Interviewer: What is the target, and where does the binder sit?

Designer: It is a conserved domain protein from the Bacillus cereus group, possibly just one domain. The binder, a nanobody, lies along one of its strands and reaches the neighboring loops. Every effect on binding described here, like every structure, is computed rather than measured.

Interviewer: The target sequence is: MKEVTIREFIKGVNDKKNLRVILENDFLSMQSNKVLNLECRIGKIVINDWEVNIKNCKILTVEKEYIITDDYSNTKLIVYPSV

The starting nanobody is: QVQLVESGGGLVQAGGSLRLSCAVSGRVSSVKLLGWFRQAPGKEREFVAGILIELDTIYVADSAKGRFTISRDNAKNSVYLQMDSLKPEDTALYYCAATENGRFWNFYRGAPDNYWGQGTQVTVSS

Computed backbone of the complex, before any changes:
Amino acid sequence: MKEVTIREFIKGVNDKKNLRVILENDFLSMQSNKVLNLECRIGKIVINDWEVNIKNCKILTVEKEYIITDDYSNTKLIVYPSV
Amino acid sequence: QVQLVESGGGLVQAGGSLRLSCAVSGRVSSVKLLGWFRQAPGKEREFVAGILIELDTIYVADSAKGRFTISRDNAKNSVYLQMDSLKPEDTALYYCAATENGRFWNFYRGAPDNYWGQGTQVTVSS
């Protein structure tokens, strides 16, 4: 696994038209096969029109997948390349 | 105007299963989110599961994860909640809900612009 910056993550997914994501936190899980907009900002992850509050993003990459975690919000997001 | 009619509630033993159905009529093409909420006696209505239709996105509340499955039949304009491994704490009035607003967080919080069915009772005995 390799840690990447928010800018590297956004660049890595920006040229994709359709992403698959899985997100889990203490309140709910979300699974989408059609993600058209994904942003990771200080304090927020935005997936299409859904916002998730986080304190910090820690972003790892392995085999073209991205794993985003925030221990403050107990949030885990996995971003997959689209099929 | 969007109308929602639930069915499939009833009495079931703990560990059992039920399938709830919700028929959607009226301006069905304008509906962006469809899903289920529940309200137990003395508690606030809470989100259970939902589908953001246009973006093939499924949300499931933590309390229902791994036990409940939401699905949709586009041809019948219907949404379903398959409830497995039922527990007494799942006893509640289950509401179908819809919104023409694509903002999930507003739907999840039970915003005033949600459409609601009249509810179907699920009772889980021990």
């Amino acid at each position: 696994m390799k840690e990447v910056t928010i800018r590297e993550f956004i660049k890595g997914v920006n040229d994709k038209k359709n992403l698959r994501v899985i997100l889990e936190n203490d309140f709910l899980s979300m699974q989408s096969n059609k993600v058209l907009n994904l942003e990771c900002r200080i304090g927020k992850i935005v997936i299409n029109d859904w916002e998730v509050n986080i304190k910090n993003c820690k972003i790892l990459t392995v085999e073209k997948e991205y794993i985003i975690t925030d221990d403050y919000s107990n949030t885990k997001l996995i971003v997959y390349p689209s099929v | 105007q969007v109308q929602l009619v639930e069915s499939g509630g009833g009495l079931v033993q703990a560990g059992g299963s039920l399938r709830l159905s919700c028929a959607v009529s009226g301006r069905v093409s304008s509906v962006k989110l469809l899903g289920w909420f529940r309200q137990a006696p003395g508690k606030e209505r809470e989100f259970v599961a939902g589908i953001l239709i246009e973006l093939d996105t499924i949300y499931v509340a933590d309390s229902a994860k791994g036990r409940f499955t939401i699905s949709r039949d586009n041809a019948k304009n219907s949404v379903y909640l398959q409830m497995d491994s039922l527990k007494p704490e799942d006893t509640a009035l289950y509401y179908c809900a819809a919104t023409e607003n694509g903002r999930f967080w507003n739907f999840y919080r039970g915003a005033p612009d949600n459409y609601w069915g009249q509810g179907t009772q699920v009772t889980v005995s021990s």

How do they meet?

Designer: Numbering each chain sequentially, without an antibody scheme, the binder's CDR2 and following framework pair backbones with the target from Phe27 to Asn33, while CDR3 covers target Leu28. Each mutant is compared with the parent, the best design so far.

Interviewer: What does W105G do?

Designer: Binder Trp105, in CDR3, only grazes target Trp50. The calculation favors the mutation, so this becomes the parent. Glycine makes similarly faint contact, which leaves the gain unexplained, though the large ring may be awkward to accommodate.

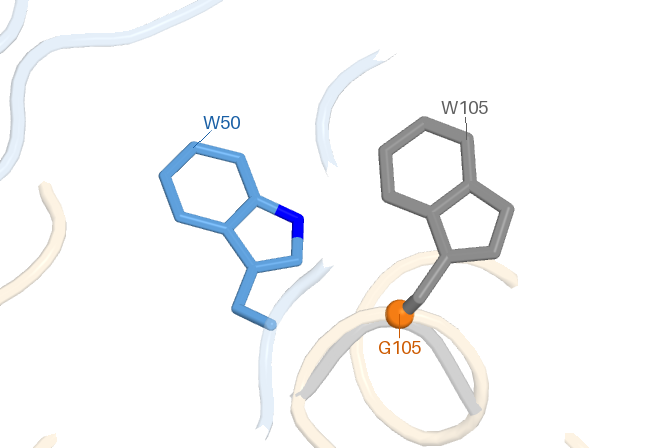
W105G beside target Trp50, with the old side chain gray, the new one orange and target residues blue. Each close-up shows one of several predicted models, with close polar atoms joined by dashes; the text follows the consensus of the predictions, so the two can differ.

Interviewer: And D56T, I58L and Y59F together, in CDR2?

Designer: Binder Asp56 hydrogen-bonds to target Asn33, including backbone to backbone. Ile58 pairs backbones with target Gln31, and Tyr59 rests against target Met30 and Trp50. This mutant is strongly disfavored. Leu58 and Phe59 keep those contacts, but Thr56 loses the bonds to Asn33. That loss is a plausible cause, though no mutation is isolated.

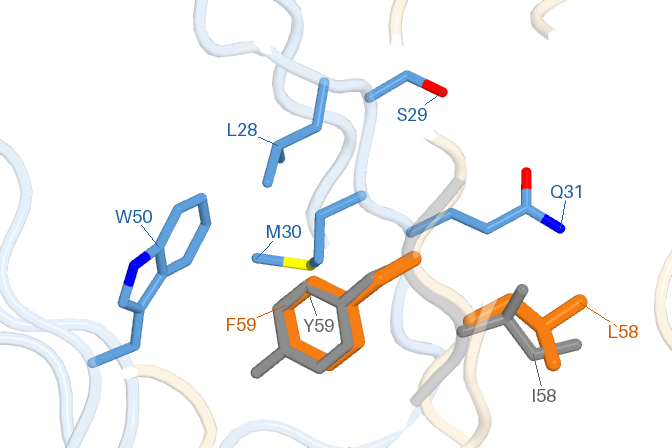
Y59F and I58L with target Leu28, Ser29, Met30, Gln31 and Trp50.

Interviewer: What about L55P, Y59I and Y108F?

Designer: Binder Leu55, in CDR2, nestles against target Lys34, Leu36 and Asn48, and its backbone bonds to target Ser32. Tyr59 covers target Met30 and Trp50, and CDR3's Tyr108 meets target Leu28. The calculation heavily disfavors the trio and yields no reliable binding arrangement. Proline may distort the loop, but the other mutations could share the blame.

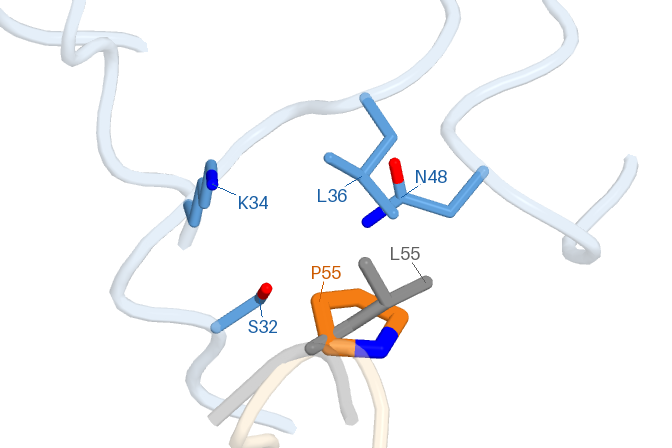
L55P with target Ser32, Lys34, Leu36 and Asn48.

Interviewer: How does L55N fare alone?

Designer: It replaces the leucine lying against target Lys34, Leu36 and Asn48 with a polar residue of similar size, and is strongly disfavored. Asn55 holds only Lys34, and binder Asp56 loses its bonds to target Asn33. Nonpolar contact here probably helps seat the neighboring backbone.

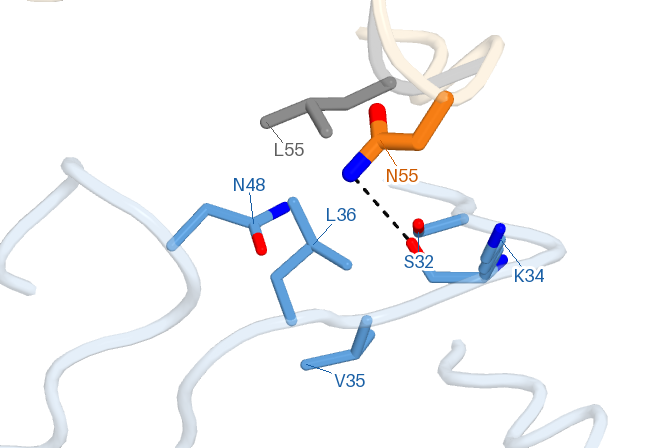
L55N with target Ser32, Lys34, Val35, Leu36 and Asn48.

Interviewer: And Y108D?

Designer: Binder Tyr108 leans on target Leu28. Aspartate is disfavored by a wide margin, and the binder can no longer be placed with confidence. A short, charged side chain is presumably a poor cover for a greasy leucine.

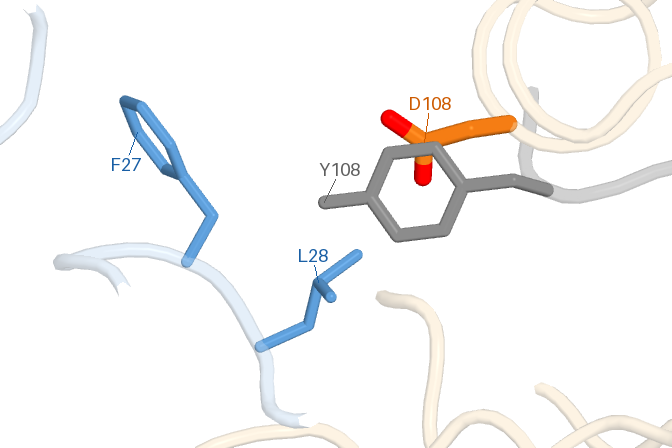
Y108D with target Phe27 and Leu28.

Interviewer: What happens with G102L?

Designer: Binder Gly102, in CDR3, just brushes target Asp49. The calculation strongly disfavors leucine, with no dependable structure to inspect. The loop may need glycine's flexibility, or leucine may sit badly beside an acid.

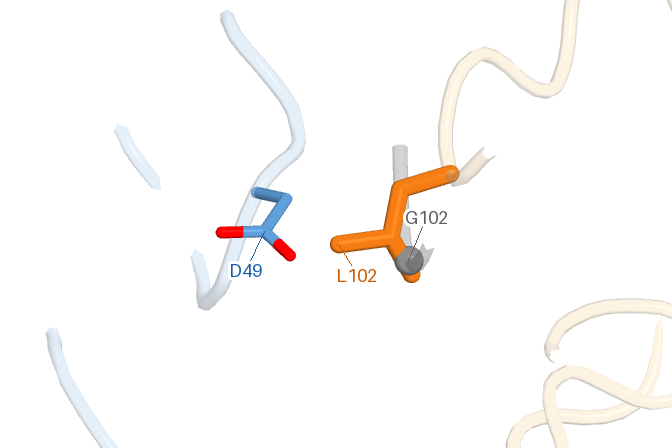
G102L beside target Asp49.

Interviewer: Suppose L52T, L55T and G102R are combined.

Designer: Binder Leu52, in CDR2, has no lasting target contact, Leu55 meets target Lys34, Leu36 and Asn48, and Gly102 is near target Asp49. The combination is disfavored. Arg102 reaches Asp49 and binder Glu54 gains target Leu36, but Thr55 loses target Asn48 and Ser32, and binder Asp56 lets go of target Asn33. The new contacts apparently cannot offset a loosened CDR2.

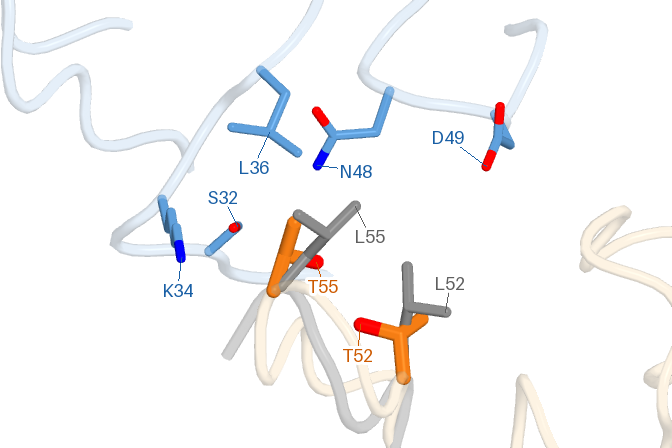
L55T and L52T with target Ser32, Lys34, Leu36, Asn48 and Asp49.

Interviewer: What about L52I by itself?

Designer: Binder Leu52 has no consistent partner on the target. The calculation disfavors isoleucine, which has none either. Contacts do not explain this; branching nearer the backbone might alter the loop's shape.

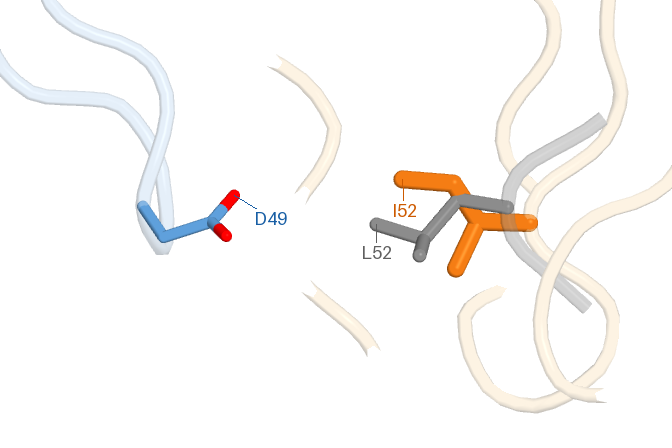
L52I with target Asp49.

Interviewer: And Y59D?

Designer: The ring of binder Tyr59 lies against target Met30 and Trp50. Aspartate is heavily disfavored, leaving the complex uncertain. It probably removes hydrophobic packing and puts a charge where shedding water is costly.

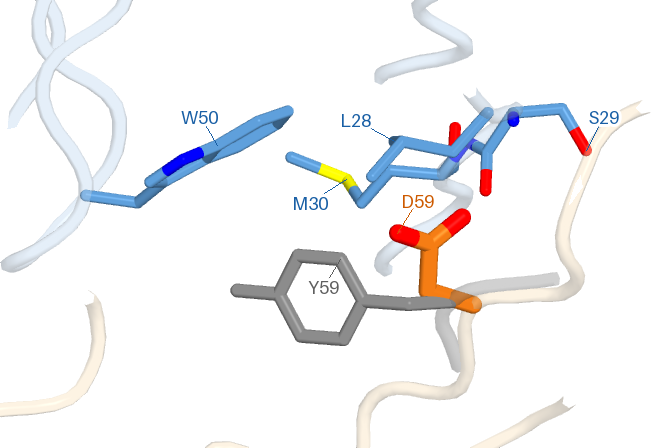
Y59D, laid onto the parent's pose, with target Leu28, Ser29, Met30 and Trp50.

Interviewer: How about G102P, G105W and A111G, all in CDR3?

Designer: Binder Gly102 and Gly105 skim target Asp49 and Trp50 respectively, while Ala111 has no regular contact. This mutant is disfavored. The restored Trp105 now presses against target Leu28 and Trp50, but Pro102 and Gly111 hold nothing, and binder Leu55 loses target Lys34. That fits the earlier preference for glycine at 105, although proline's rigidity could also matter.

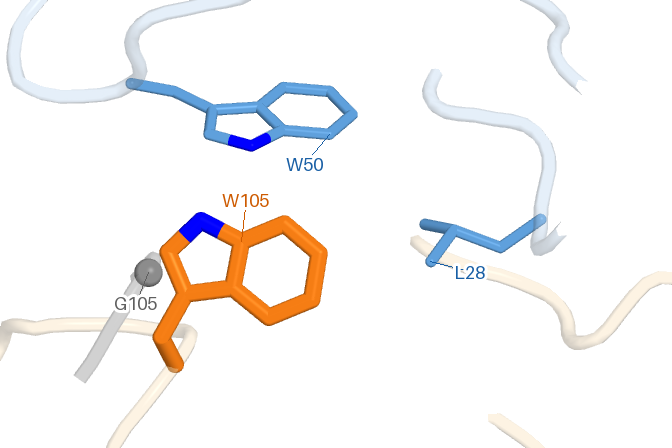
G105W with target Leu28 and Trp50.

Interviewer: What do L52D, L55F and R103G do?

Designer: Binder Leu52 still lacks a steady partner, Leu55 meets target Lys34, Leu36 and Asn48, and CDR3's Arg103 grazes target Asp49. The calculation favors this set, and all three mutations pass into the parent. Phe55 keeps the backbone bond to target Ser32 and lies against Asn48 and Asp49. Binder Lys32, in CDR1, gains a salt bridge to Asp49, and the backbone of binder Glu54 bonds to target Lys34. These gains may outweigh repulsion from binder Asp52 and Glu54, both now near Asp49, but no single mutation can take the credit.

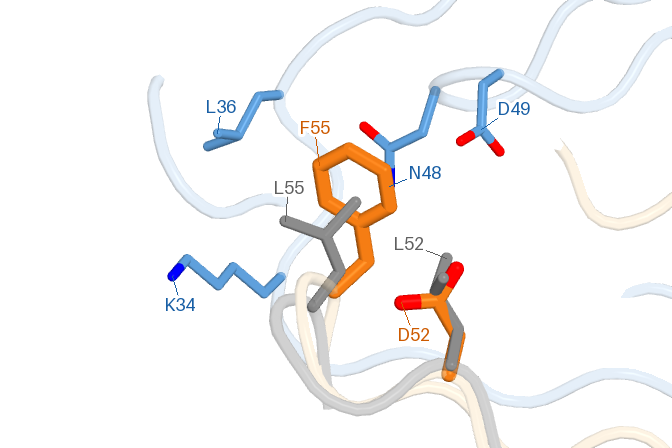
L55F and L52D with target Lys34, Leu36, Asn48 and Asp49.

Interviewer: And D52N, I58D and G105R?

Designer: Binder Asp52 sits near the like charge of target Asp49, Ile58 pairs with target Gln31, and Gly105 brushes target Trp50. The mutant is strongly disfavored, and no trustworthy arrangement emerges. Any relief from neutralizing position 52 may be swamped by the new charges at 58 and 105.

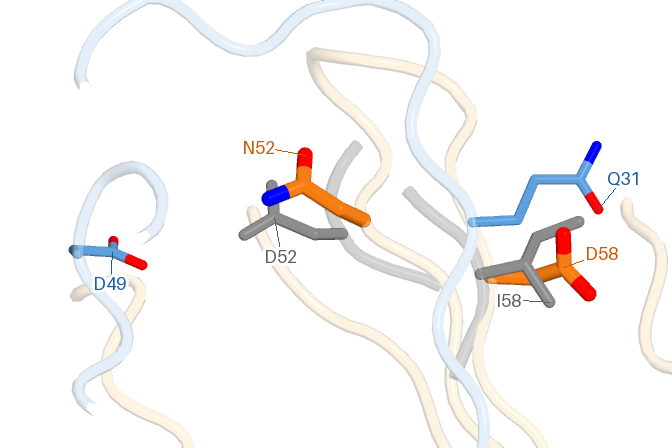
I58D and D52N, laid onto the parent's pose, with target Gln31 and Asp49.

Interviewer: What about K32N, F55K and T57N?

Designer: Binder Lys32 bridges to target Asp49, and Phe55 covers target Asn48 and Asp49. Thr57, in CDR2, touches target Met30 and hydrogen-bonds to target Ser32. The calculation disfavors this sharply and cannot settle on a placement. Losing a salt bridge and an aromatic contact together is a likely burden, though the effects cannot be separated.

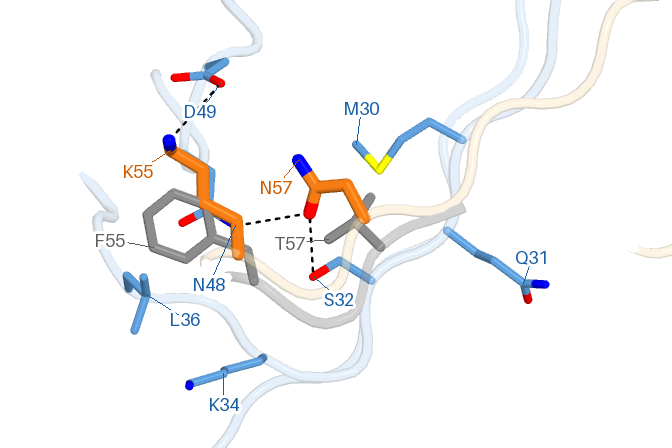
F55K and T57N with target Met30, Ser32, Asn48, Asp49 and their neighbors.

Interviewer: How does F104H fare?

Designer: In this parent, CDR3's Phe104 spans target Leu28 and Trp50. Histidine is strongly disfavored. It keeps Trp50 but trades Leu28 for target Asp49. Although binder Tyr59 picks up Leu28, binder Asp56 loses its backbone pairing with target Asn33, and framework Asp62 stops resting against target Asp26 and Phe27. The more polar ring seems to unsettle both ends of the interface.

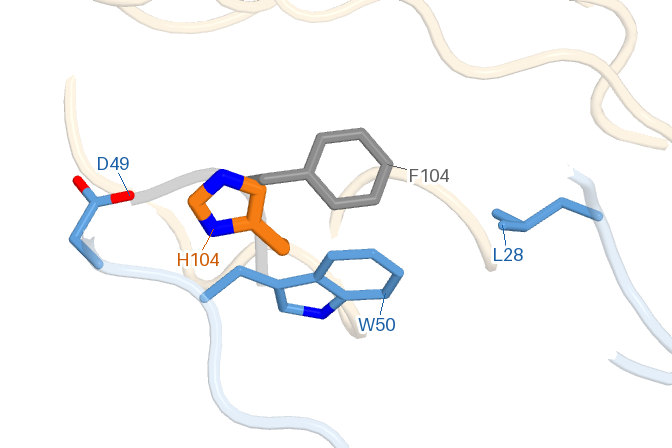
F104H with target Leu28, Asp49 and Trp50.

Interviewer: And T57S?

Designer: Binder Thr57 contacts target Met30 and Ser32, hydrogen-bonding to the latter. Serine is favored by the calculation and joins the parent. It preserves the Ser32 interactions, while the Met30 contact and the bond from binder Glu54 to target Lys34 disappear. Those losses do not explain a gain; perhaps dropping the methyl group lets the strands fit more easily.

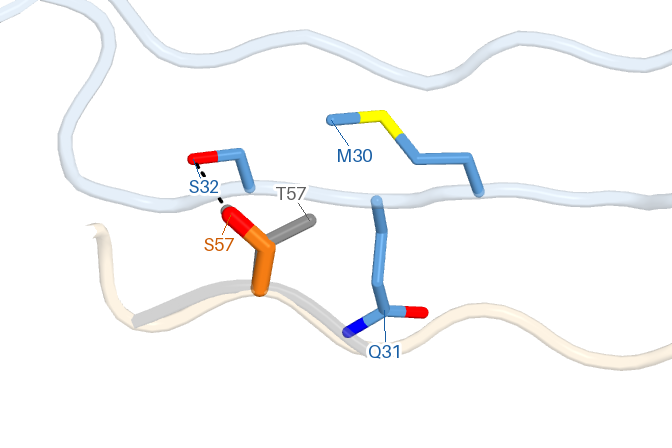
T57S with target Met30, Gln31 and Ser32.

Interviewer: What does F104V do?

Designer: It removes the binder ring spanning target Leu28 and Trp50, and the calculation disfavors it. Valine reaches only Trp50. Binder Tyr108 gains Trp50 and Glu54 regains target Lys34, but Asp56 loses its backbone bond to target Asn33. Being hydrophobic seems insufficient without phenylalanine's reach.

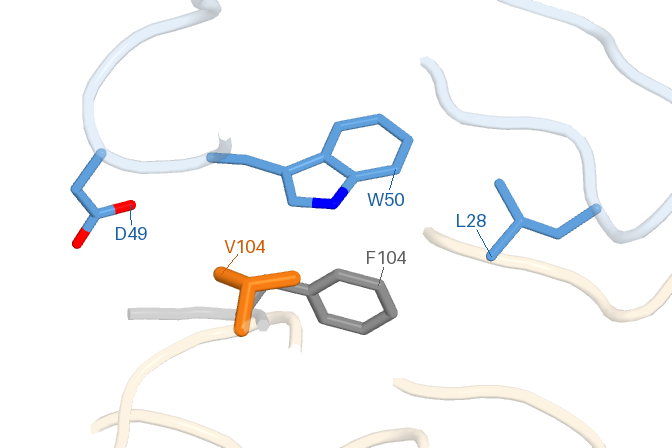
F104V with target Leu28, Asp49 and Trp50.

Interviewer: And D56N, I58Q and G105Q?

Designer: Binder Asp56 and Ile58 pair backbones with target Asn33 and Gln31, and Gly105 skims target Trp50. This mutant is disfavored. Gln58 adds a hydrogen bond and packing with Gln31, while Gln105 stays marginal. However, Asn56 loses the backbone pairing despite still bonding to Asn33, and binder Ser57 sits less snugly against target Ser32. Backbone pairing may matter more than extra side-chain contact.

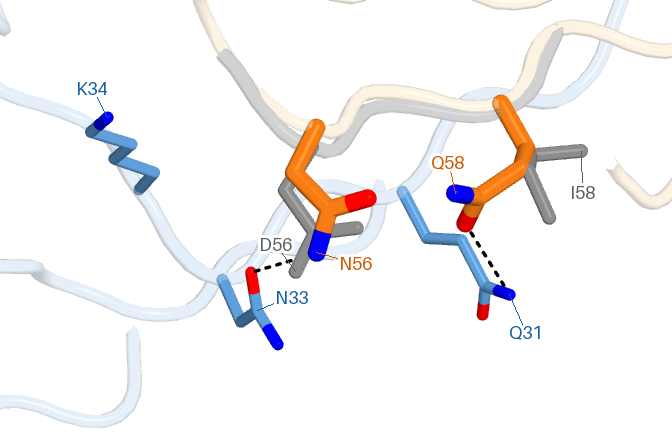
D56N and I58Q with target Gln31, Asn33 and Lys34.

Interviewer: What about G105A?

Designer: Binder Gly105 makes only glancing contact with target Trp50. The calculation has essentially no preference, so the parent keeps glycine. Alanine's contact is just as faint, suggesting room for a methyl group but little use for it.

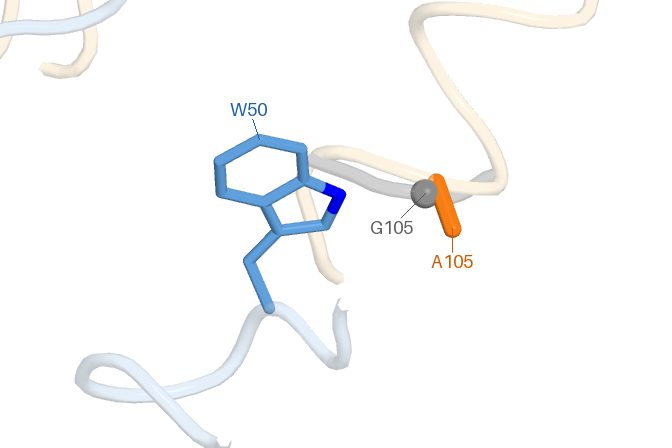
G105A beside target Trp50.

Interviewer: Which design comes out best overall?

Designer: The one carrying L52D, L55F, T57S, R103G and W105G. The calculation strongly favors it over the start, and its interface is confidently predicted.

Its sequence is: QVQLVESGGGLVQAGGSLRLSCAVSGRVSSVKLLGWFRQAPGKEREFVAGIDIEFDSIYVADSAKGRFTISRDNAKNSVYLQMDSLKPEDTALYYCAATENGGFGNFYRGAPDNYWGQGTQVTVSS

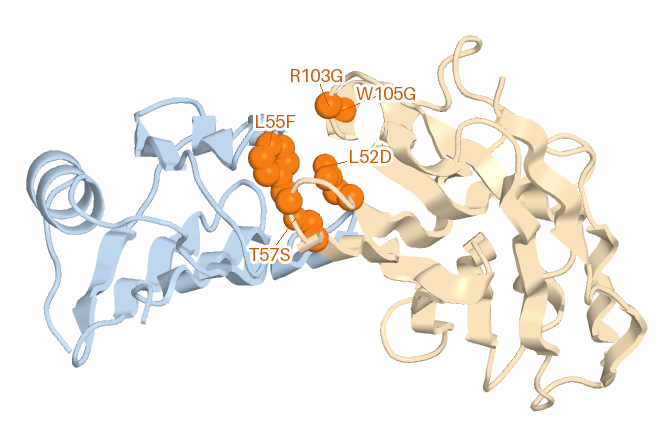
The whole final complex, with the target pale blue, the binder pale orange and side chains that differ from the start as orange spheres.

Interviewer: So what does this target want from a binder?

Designer: The predictions favor intact backbone pairing, from binder Asp56, Ile58, Val60 and Asp62 to target Asn33, Gln31, Ser29 and Phe27 respectively. Alongside it, they favor aromatic rings at binder positions 59, 104 and 108, covering the hydrophobic patch of target Leu28, Met30 and Trp50.

Binder position 55 does best with a sizeable nonpolar side chain, leucine or phenylalanine, and 57 with a small hydroxyl-bearing one that bonds to target Ser32. Glycine suits binder position 102, and glycine or alanine suits 105. Binder Lys32 and Lys65 supply modelled salt bridges to target Asp49 and Glu24, though neither is tested alone.

The predictions argue against acids in place of the tyrosines, a smaller or more polar residue at 104, polar residues at 55, and any added contact that comes at the expense of the backbone pairing with target Asn33.